The target is fructose-2,6-bisphosphatase, possibly a single domain of it. The site is a stretch of loops and helices where aromatic and aliphatic side chains lie among acidic residues and a lysine. The binder is a helical miniprotein of 82 residues.

Target sequence: MKKVFYMMRHGQTLFNLRRKIQGWCDSPLTDFGIEQAKAAGEYFKEIELDHLYCSTAERCSDTLEIVTDNSMPYTRLKGLKEMNFGTFEGESEDLNPDRETFETFFTKYGGESRDMCRERVVKTCHEIMEKEDHKIVLAVSHAGACLRFLEHCYDPSNLPRNAFSNCAIFKYEYEDGKFTFVEVIQRIPETK

Starting binder sequence: GLSEEEKRERRRKIFREYRAEIMALLRELGRAKNESDEKKREILEQLAKYGIFDEEDFKELLEIIGNYSKILEFIMDKLMPQ

A model of the two together, with the target as the first chain:
């Protein structure tokens, strides 16, 4: 039996605007982040979601509540958190090392490697979707977490560079213990 | 002279006292990662004025001046434990 899994990035936050490293630390949604979540909510109006999840980060629960008009209960899971950047949480993105170094850099400073993040996100999403009564699920998470999950079942080089925008929605099908990527959905608010 | 632990404690004290200034220079260094070695050297010289590098440290930094990620790791390992 084929199930549907939506994984979605939270709306724009203050730290996104200020280019601050934001893993396990948090900052509020901006006004534009709220409008992004409302636009994403329009996509879900015709979809009968049966279970809702989000990261334990407040930026994710706030986004989920806006997307669903707070119409049903949801479960917060630590397994859906962004990569932990340790001592670098809240510091400028200007400090980020190069791409190869980034893979493991933060483990020396109380954070995670990308592989550690990937493993827990993948495990969490499997644990969600293996539940019998879960047919059409939405989970709100983060850019890095969404990308780590996508890499598990799809080559992200086949997507446009802007695919991981705030409130981007990644649709998957789940069947026989396997996820198949279907598409990314982006609803851009029409405000100025 | 000072033991390695005493040197580490002194660097931590300096970092606590001048955290904002040192982090500002590290941000400048990050923004300069693809700029000339001379520009990066100028920023490292400003960092050195806080007393966080001995002469051997500065020589090592100059040997890796072309690689921002190695510079960042070297400095953060001096300023923070593990």
């Amino acid at each position: 039996m084929k199930k549907v899994f939506y994984m979605m990035r939270h709306g724009q936050t203050l730290f996104n605007l200020r280019r601050k490293i934001q893993g396990w630390c948090d900052s509020p949604l901006t006004d534009f982040g709220i409008e992004q979540a409302k636009a994403a909510g329009e996509y879900f109006k015709e979809i009968e979601l049966d279970h809702l999840y989000c990261s334990t980060a407040e930026r994710c629960s706030d986004t989920l509540e806006i997307v669903t008009d707070n119409s049903m209960p949801y479960t917060r899971l630590k397994g859906l958190k962004e990569m932990n950047f340790g001592t670098f949480e809240g510091e400028s993105e200007d400090l980020n090392p190069d791409r190869e170094t980034f893979e493991t850099f933060f483990t020396k400073y109380g954070g995670e490697s990308r592989d550690m993040c990937r493993e827990r996100v993948v495990k969490t999403c499997h644990e969600i979707m293996e539940k019998e009564d879960h047919k059409i699920v939405l989970a709100v998470s983060h850019a890095g977490a969404c990308l780590r999950f996508l890499e598990h079942c799809y080559d992200p080089s086949n997507l446009p560079r802007n695919a991981f925008s705030n409130c981007a929605i990644f649709k998957y099908e789940y069947e026989d213990g396997k996820f198949t990527f279907v598409e990314v959905i982006q609803r851009i608010p029409e405000t100025k | 002279g000072l033991s390695e632990e005493e040197k580490r404690e002194r660097r931590r004290k300096i970092f606590r006292e001048y955290r904002a200034e040192i982090m500002a220079l590290l941000r400048e260094l990050g923004r300069a990662k693809n700029e000339s070695d001379e520009k990066k050297r100028e920023i490292l010289e400003q960092l050195a004025k806080y007393g966080i590098f001995d002469e051997e440290d500065f020589k090592e930094l100059l040997e890796i001046i072309g690689n921002y990620s190695k510079i960042l790791e070297f400095i953060m390992d001096k300023l923070m434990p593990q």

All structures and binding outcomes here come from computation, not experiment.

At the outset, the binder's helix 1 faces target Glu91, Ser92, Asp94 and Leu95, while helix 4 covers a surface that includes target Phe88, Pro97, Phe105 and Tyr109. Each round mutates the parent, meaning the best binder so far, and is judged against it.

Round 1 combines Arg8Lys and Tyr68Phe. Arg8, in helix 1, has no lasting contact with the target; Tyr68, in helix 4, rests on target Leu95 and hydrogen-bonds to its backbone. Predicted affinity rises, and the variant becomes the parent. Lys8 stays out of the interface, and Phe68 keeps the packing without the hydrogen bond. Elsewhere, binder Arg19 gains hydrogen bonds to target Thr87, binder Met23 reaches target Phe88, and binder Lys33 loses its bond to the backbone of target Asn96. The hydroxyl appears dispensable beside a leucine, though neither mutation can be credited alone.

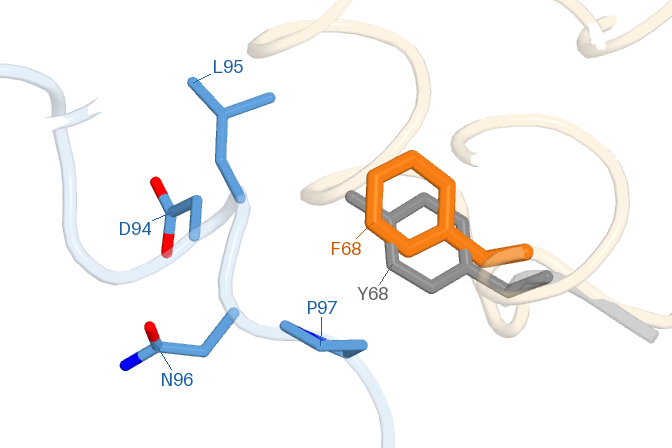
Tyr68Phe, with the old side chain in gray, the new one in orange, and target Asp94, Leu95, Asn96 and Pro97 in blue. The close-ups each come from a single predicted structure, whose polar contacts are dashed; the text counts only contacts that most of the models share.

Round 2 pairs Arg31Tyr with Leu72Ser. Arg31, in helix 1, lies against target Asp94, and Leu72, in helix 4, sits among target Phe88, Leu95 and Phe105. The variant is far less likely to bind, by the model, and is dropped. No reliable bound arrangement emerges. Serine is probably too small and polar for that hydrophobic cluster, and removing a positive charge beside an aspartate may add to the cost.

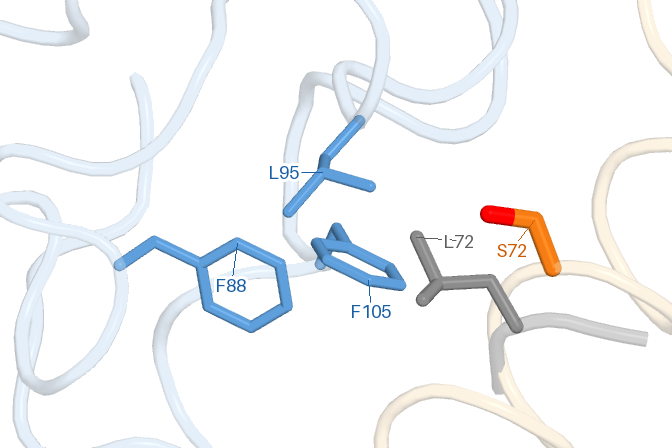
Leu72Ser beside target Phe88, Leu95 and Phe105.

Round 3 makes Leu72Val alone, at the same contact with target Phe88, Leu95 and Phe105. It is predicted to destabilize the complex severely, so the parent stands. Val72 reaches only Phe88, and binder Met23 loses its own contact with that ring. Hydrophobicity seems insufficient here without the length of leucine; valine's branching near the backbone also suits a helix less well.

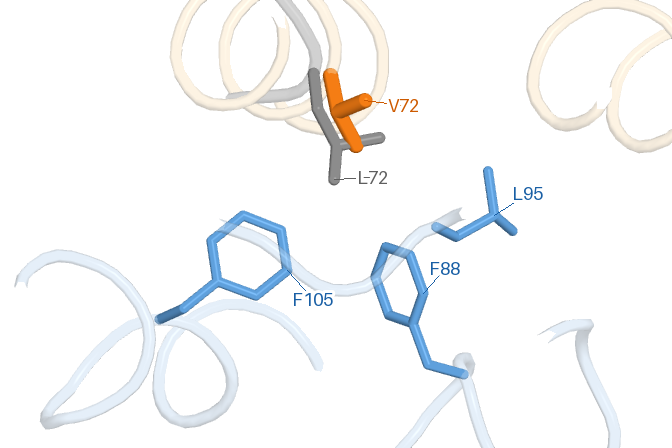
Leu72Val with target Phe88, Leu95 and Phe105.

Round 4 introduces Ser69Ile in helix 4. The serine nestles against target Pro97 and Thr101 and hydrogen-bonds to both the backbone and side chain of target Asp98. Predicted affinity falls steeply, and serine stays. Ile69 preserves the packing but not the hydrogen bonds, while packing also lapses between binder Met23 and target Phe88, and between binder Glu73 and target Lys108. A small hydroxyl group likely satisfies Asp98 in a way that added hydrocarbon cannot.

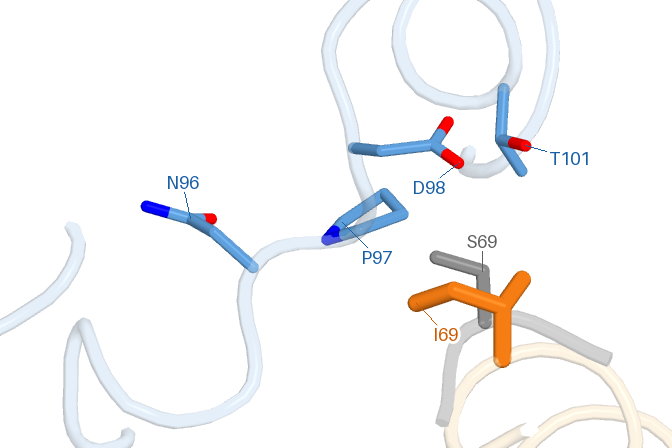
Ser69Ile near target Asn96, Pro97, Asp98 and Thr101.

Round 5 tests Met23Phe in helix 1, where methionine touches target Phe88 and Glu91. The mutation is predicted to boost binding and is carried forward in the new parent. Phe23 retains both partners and adds target Leu95, and the binder's terminal Gln82 gains a hydrogen bond to the backbone of target Lys108. The broad, rigid ring plausibly fills the space between Phe88 and Leu95 better than a flexible methionine.

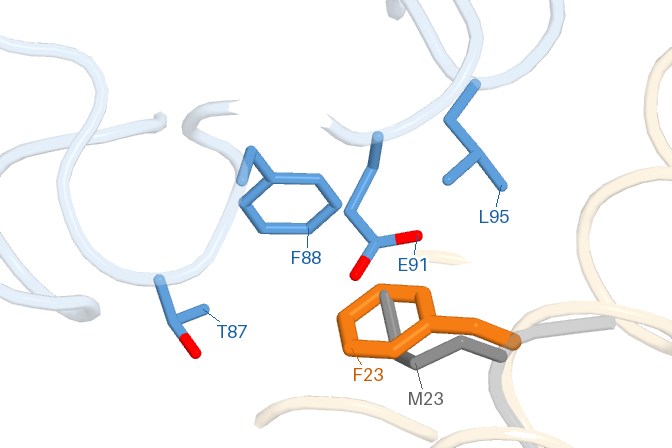
Met23Phe among target Thr87, Phe88, Glu91 and Leu95.

Round 6 joins Phe23Met to Met80Ala. Phe23 contacts target Phe88, Glu91 and Leu95, while Met80, in the loop after helix 4, lies on target Thr87 and Tyr109. The pair underperforms badly in silico and is set aside. Met23 holds only Glu91, Ala80 scarcely reaches Tyr109, and the hydrogen bond from binder Gln82 disappears. Undoing round 5 presumably explains part of the loss, and its size suggests that shortening residue 80 matters too.

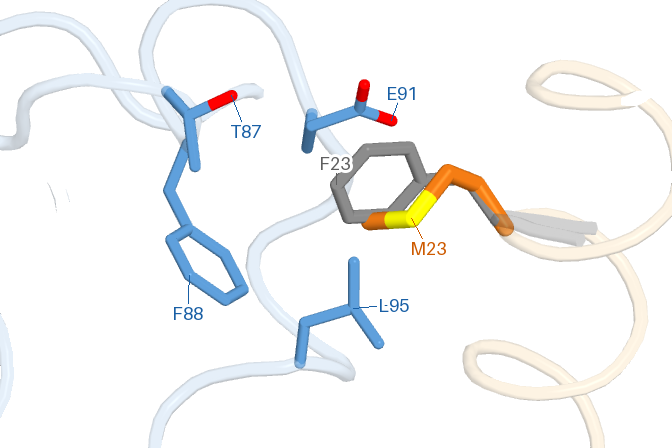
Phe23Met with target Thr87, Phe88, Glu91 and Leu95.

Round 7 brings Gly30Ala and Ile64Lys. Gly30, in helix 1, grazes target Asp94; Ile64, in helix 3, makes no persistent target contact. By the model, this variant is much less likely to bind, and the parent is retained. The binder cannot be placed with confidence. Crowding near Asp94 or a disturbance of the binder's own fold could be responsible, and this round cannot distinguish them.

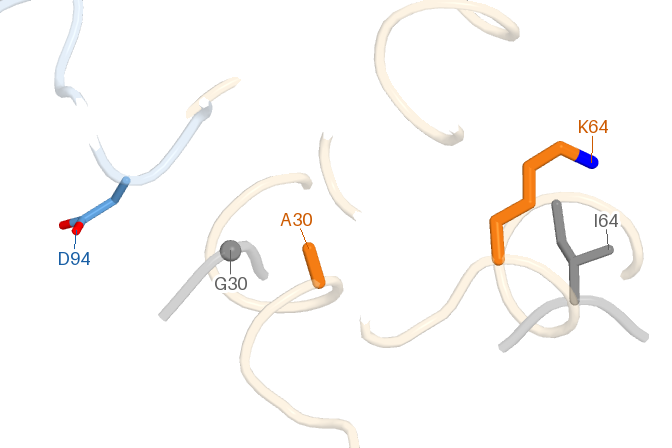
Gly30Ala and Ile64Lys overlaid on the parent's pose, with target Asp94.

Round 8 couples Gly30Ala with Met80Thr, altering the glycine near target Asp94 and the methionine on target Thr87 and Tyr109. The combination is predicted to diminish binding greatly and is not kept. It yields no dependable structure of the complex. Threonine is shorter and more polar than methionine and may fail to span the same surface, but its effect is entangled with that of the alanine.

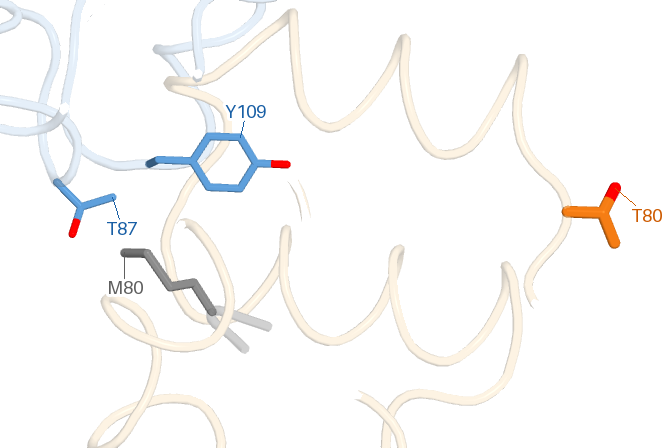
Met80Thr superimposed on the parent's pose, beside target Thr87 and Tyr109.

Round 9 makes Phe23Met and Met80Leu, replacing the ring on target Phe88, Glu91 and Leu95 and the chain on target Thr87 and Tyr109. Predicted affinity falls sharply, leaving the parent in place. Leu80 keeps both of its neighbors, but Met23 touches only Glu91, and binder Arg27 loses its hydrogen bond to target Ser92 and its packing on target Asp94. The lost contacts point toward helix 1, although a cost from leucine cannot be excluded.

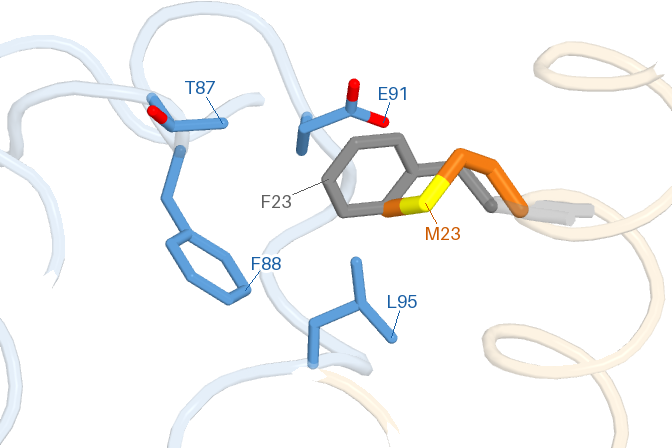
Phe23Met facing target Thr87, Phe88, Glu91 and Leu95.

Round 10 tries Gly30Ser with Ser69Ala. Gly30 skims target Asp94, and Ser69 bonds to target Asp98 while touching Pro97 and Thr101. The mutations are predicted to destabilize the complex strongly, and both are discarded. The binding geometry is uncertain. Alanine lacks the hydroxyl that engages Asp98, as isoleucine did, and serine adds bulk at position 30; either could account for the result.

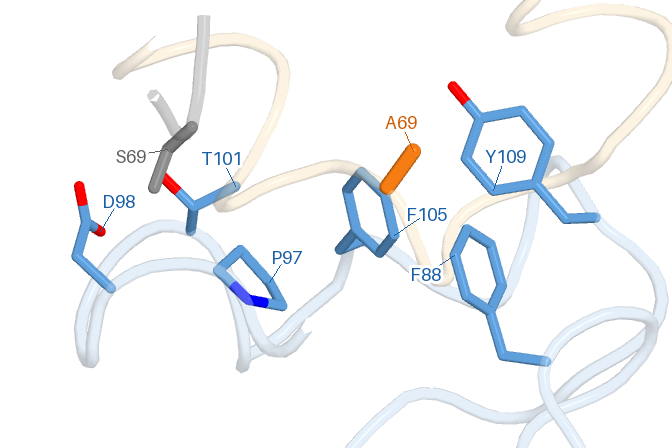
Ser69Ala placed on the parent's pose, with target residues including Pro97, Asp98 and Thr101.

Round 11 examines Ile64Lys by itself, at the helix 3 position with no regular partner on the target. It underperforms the parent by a wide margin in silico and is rejected. No well-defined complex is obtained, and interface contacts do not explain why. The isoleucine may help hold the binder's helices together, a role that a charged lysine would fill poorly.

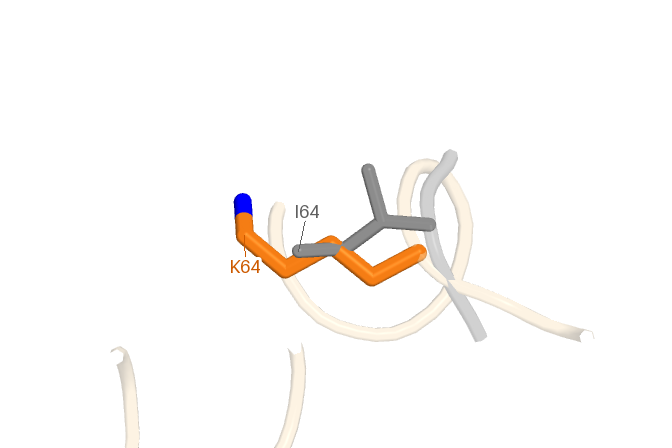
Ile64Lys, with no target residue near enough to be drawn.

Round 12 makes Arg10Tyr, in a part of helix 1 that has no stable contact with the target. The model finds the variant far less likely to bind, so arginine remains. There is no trustworthy placement of the binder, and no direct contact accounts for the loss. An effect on helix stability or overall charge is possible but speculative.

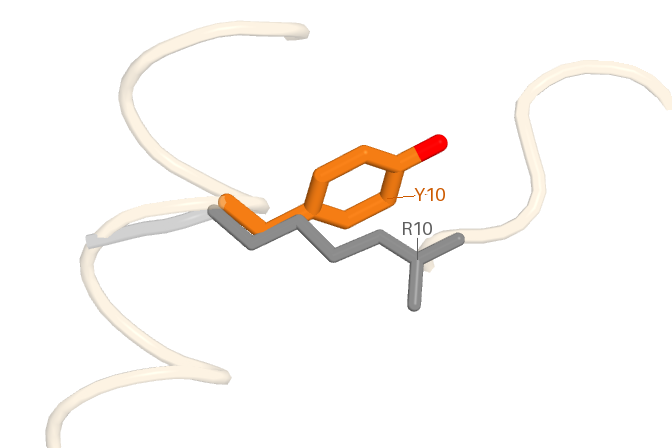
Arg10Tyr overlaid on the parent's pose, with no target residue in drawing range.

Round 13 changes neighbors in helix 1 through Leu26Tyr and Arg27Glu. Leu26 only brushes target Leu95, whereas Arg27 lies along target Ser92 and Asp94, hydrogen-bonding to the first and forming a salt bridge with the second. The pair is predicted to diminish binding markedly and is not adopted. Tyr26 now presses on Leu95, and Glu27 touches Ser92 and Leu95 while sitting close to target Glu91. Binder Arg31 loses its packing on Asp94 and binder Leu72 its packing on Leu95, though binder Gln82 settles against target Lys108. Trading a salt bridge for repulsion between acids is a likely cause, but tyrosine may also compete with Leu72.

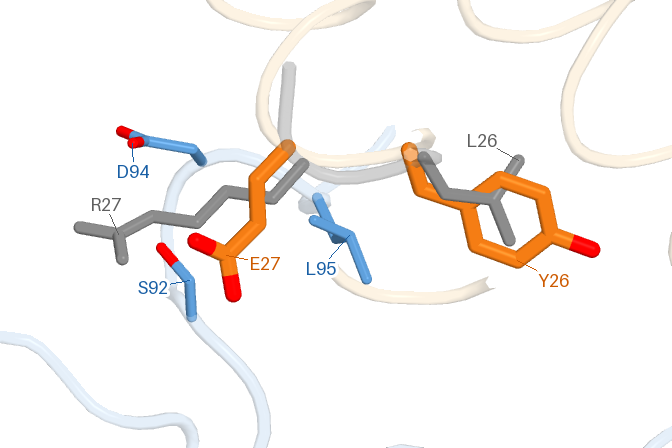
Leu26Tyr and Arg27Glu near target Ser92, Asp94 and Leu95.

Round 14 isolates Gly30Ala, where glycine makes only glancing contact with target Asp94. Predicted affinity falls a long way, and glycine is kept. The complex has no reliable geometry, so a clash from the added methyl group remains an inference. Lack of room would fit every variant carrying alanine or serine here. It also means that round 8 says little about threonine at position 80.

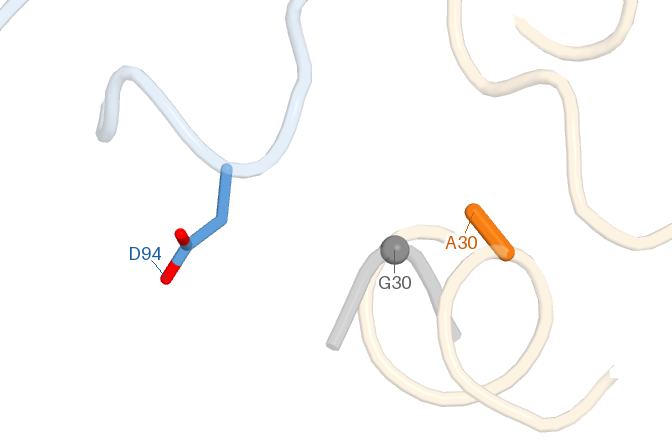
Gly30Ala superimposed on the parent's pose, next to target Asp94.

Round 15 combines Arg19Lys and Asp77Ala. Arg19, in helix 1, hydrogen-bonds to the backbone and side chain of target Thr87 and pairs with target Glu91. Asp77, in helix 4, forms a salt bridge with target Lys108 and a hydrogen bond with target Tyr109. The variant underperforms heavily in silico, and the parent stands. No credible binding mode is found. Lysine keeps the charge but probably cannot reproduce arginine's hydrogen bonds, and alanine offers neither of aspartate's interactions; their separate costs are unknown.

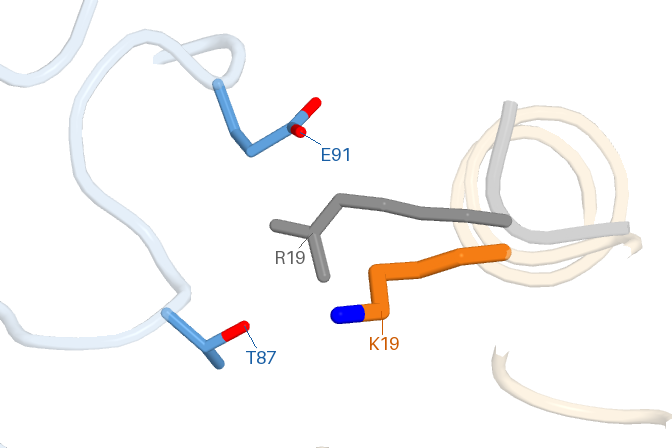
Arg19Lys placed on the parent's pose, with target Thr87 and Glu91.

The best design is the one from round 5, carrying Arg8Lys, Met23Phe and Tyr68Phe. It far outperforms the starting binder in silico, and its interface is predicted with confidence.

Final binder sequence: GLSEEEKKERRRKIFREYRAEIFALLRELGRAKNESDEKKREILEQLAKYGIFDEEDFKELLEIIGNFSKILEFIMDKLMPQ

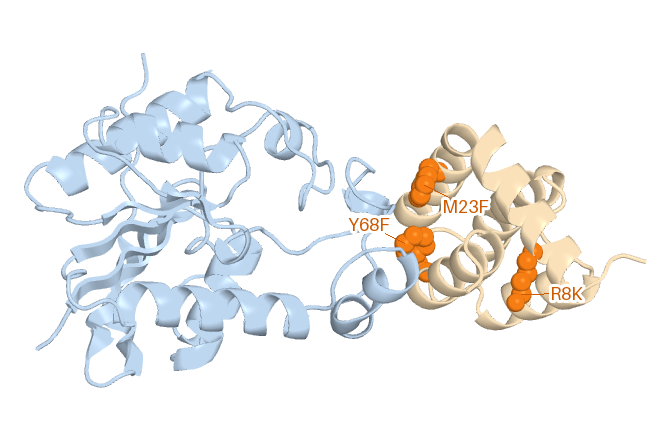
The whole final complex, with the target in pale blue, the binder in pale orange and side chains that differ from the start as orange spheres.

For this target, the predictions favor a hydrophobic center over target Phe88, Leu95, Phe105 and Tyr109. The binder supplies it with phenylalanines at 23 and 68, a full-length leucine at 72 and methionines at 76 and 80; single mutations support positions 23 and 72 most directly. Around that center they favor matched polar groups: binder arginines at 19, 27 and 31 toward target Glu91 and Asp94, a small hydroxyl at 69 for target Asp98, and acids at 73 and 77 for target Lys108. Several of these preferences rest only on modelled contacts or paired mutations. The predictions argue against shortening Leu72, putting a bulky hydrophobic group at 69, adding a side chain at Gly30 and, less certainly, placing an acid at 27. They also favor keeping binder Arg10 and Ile64, although neither steadily touches the target.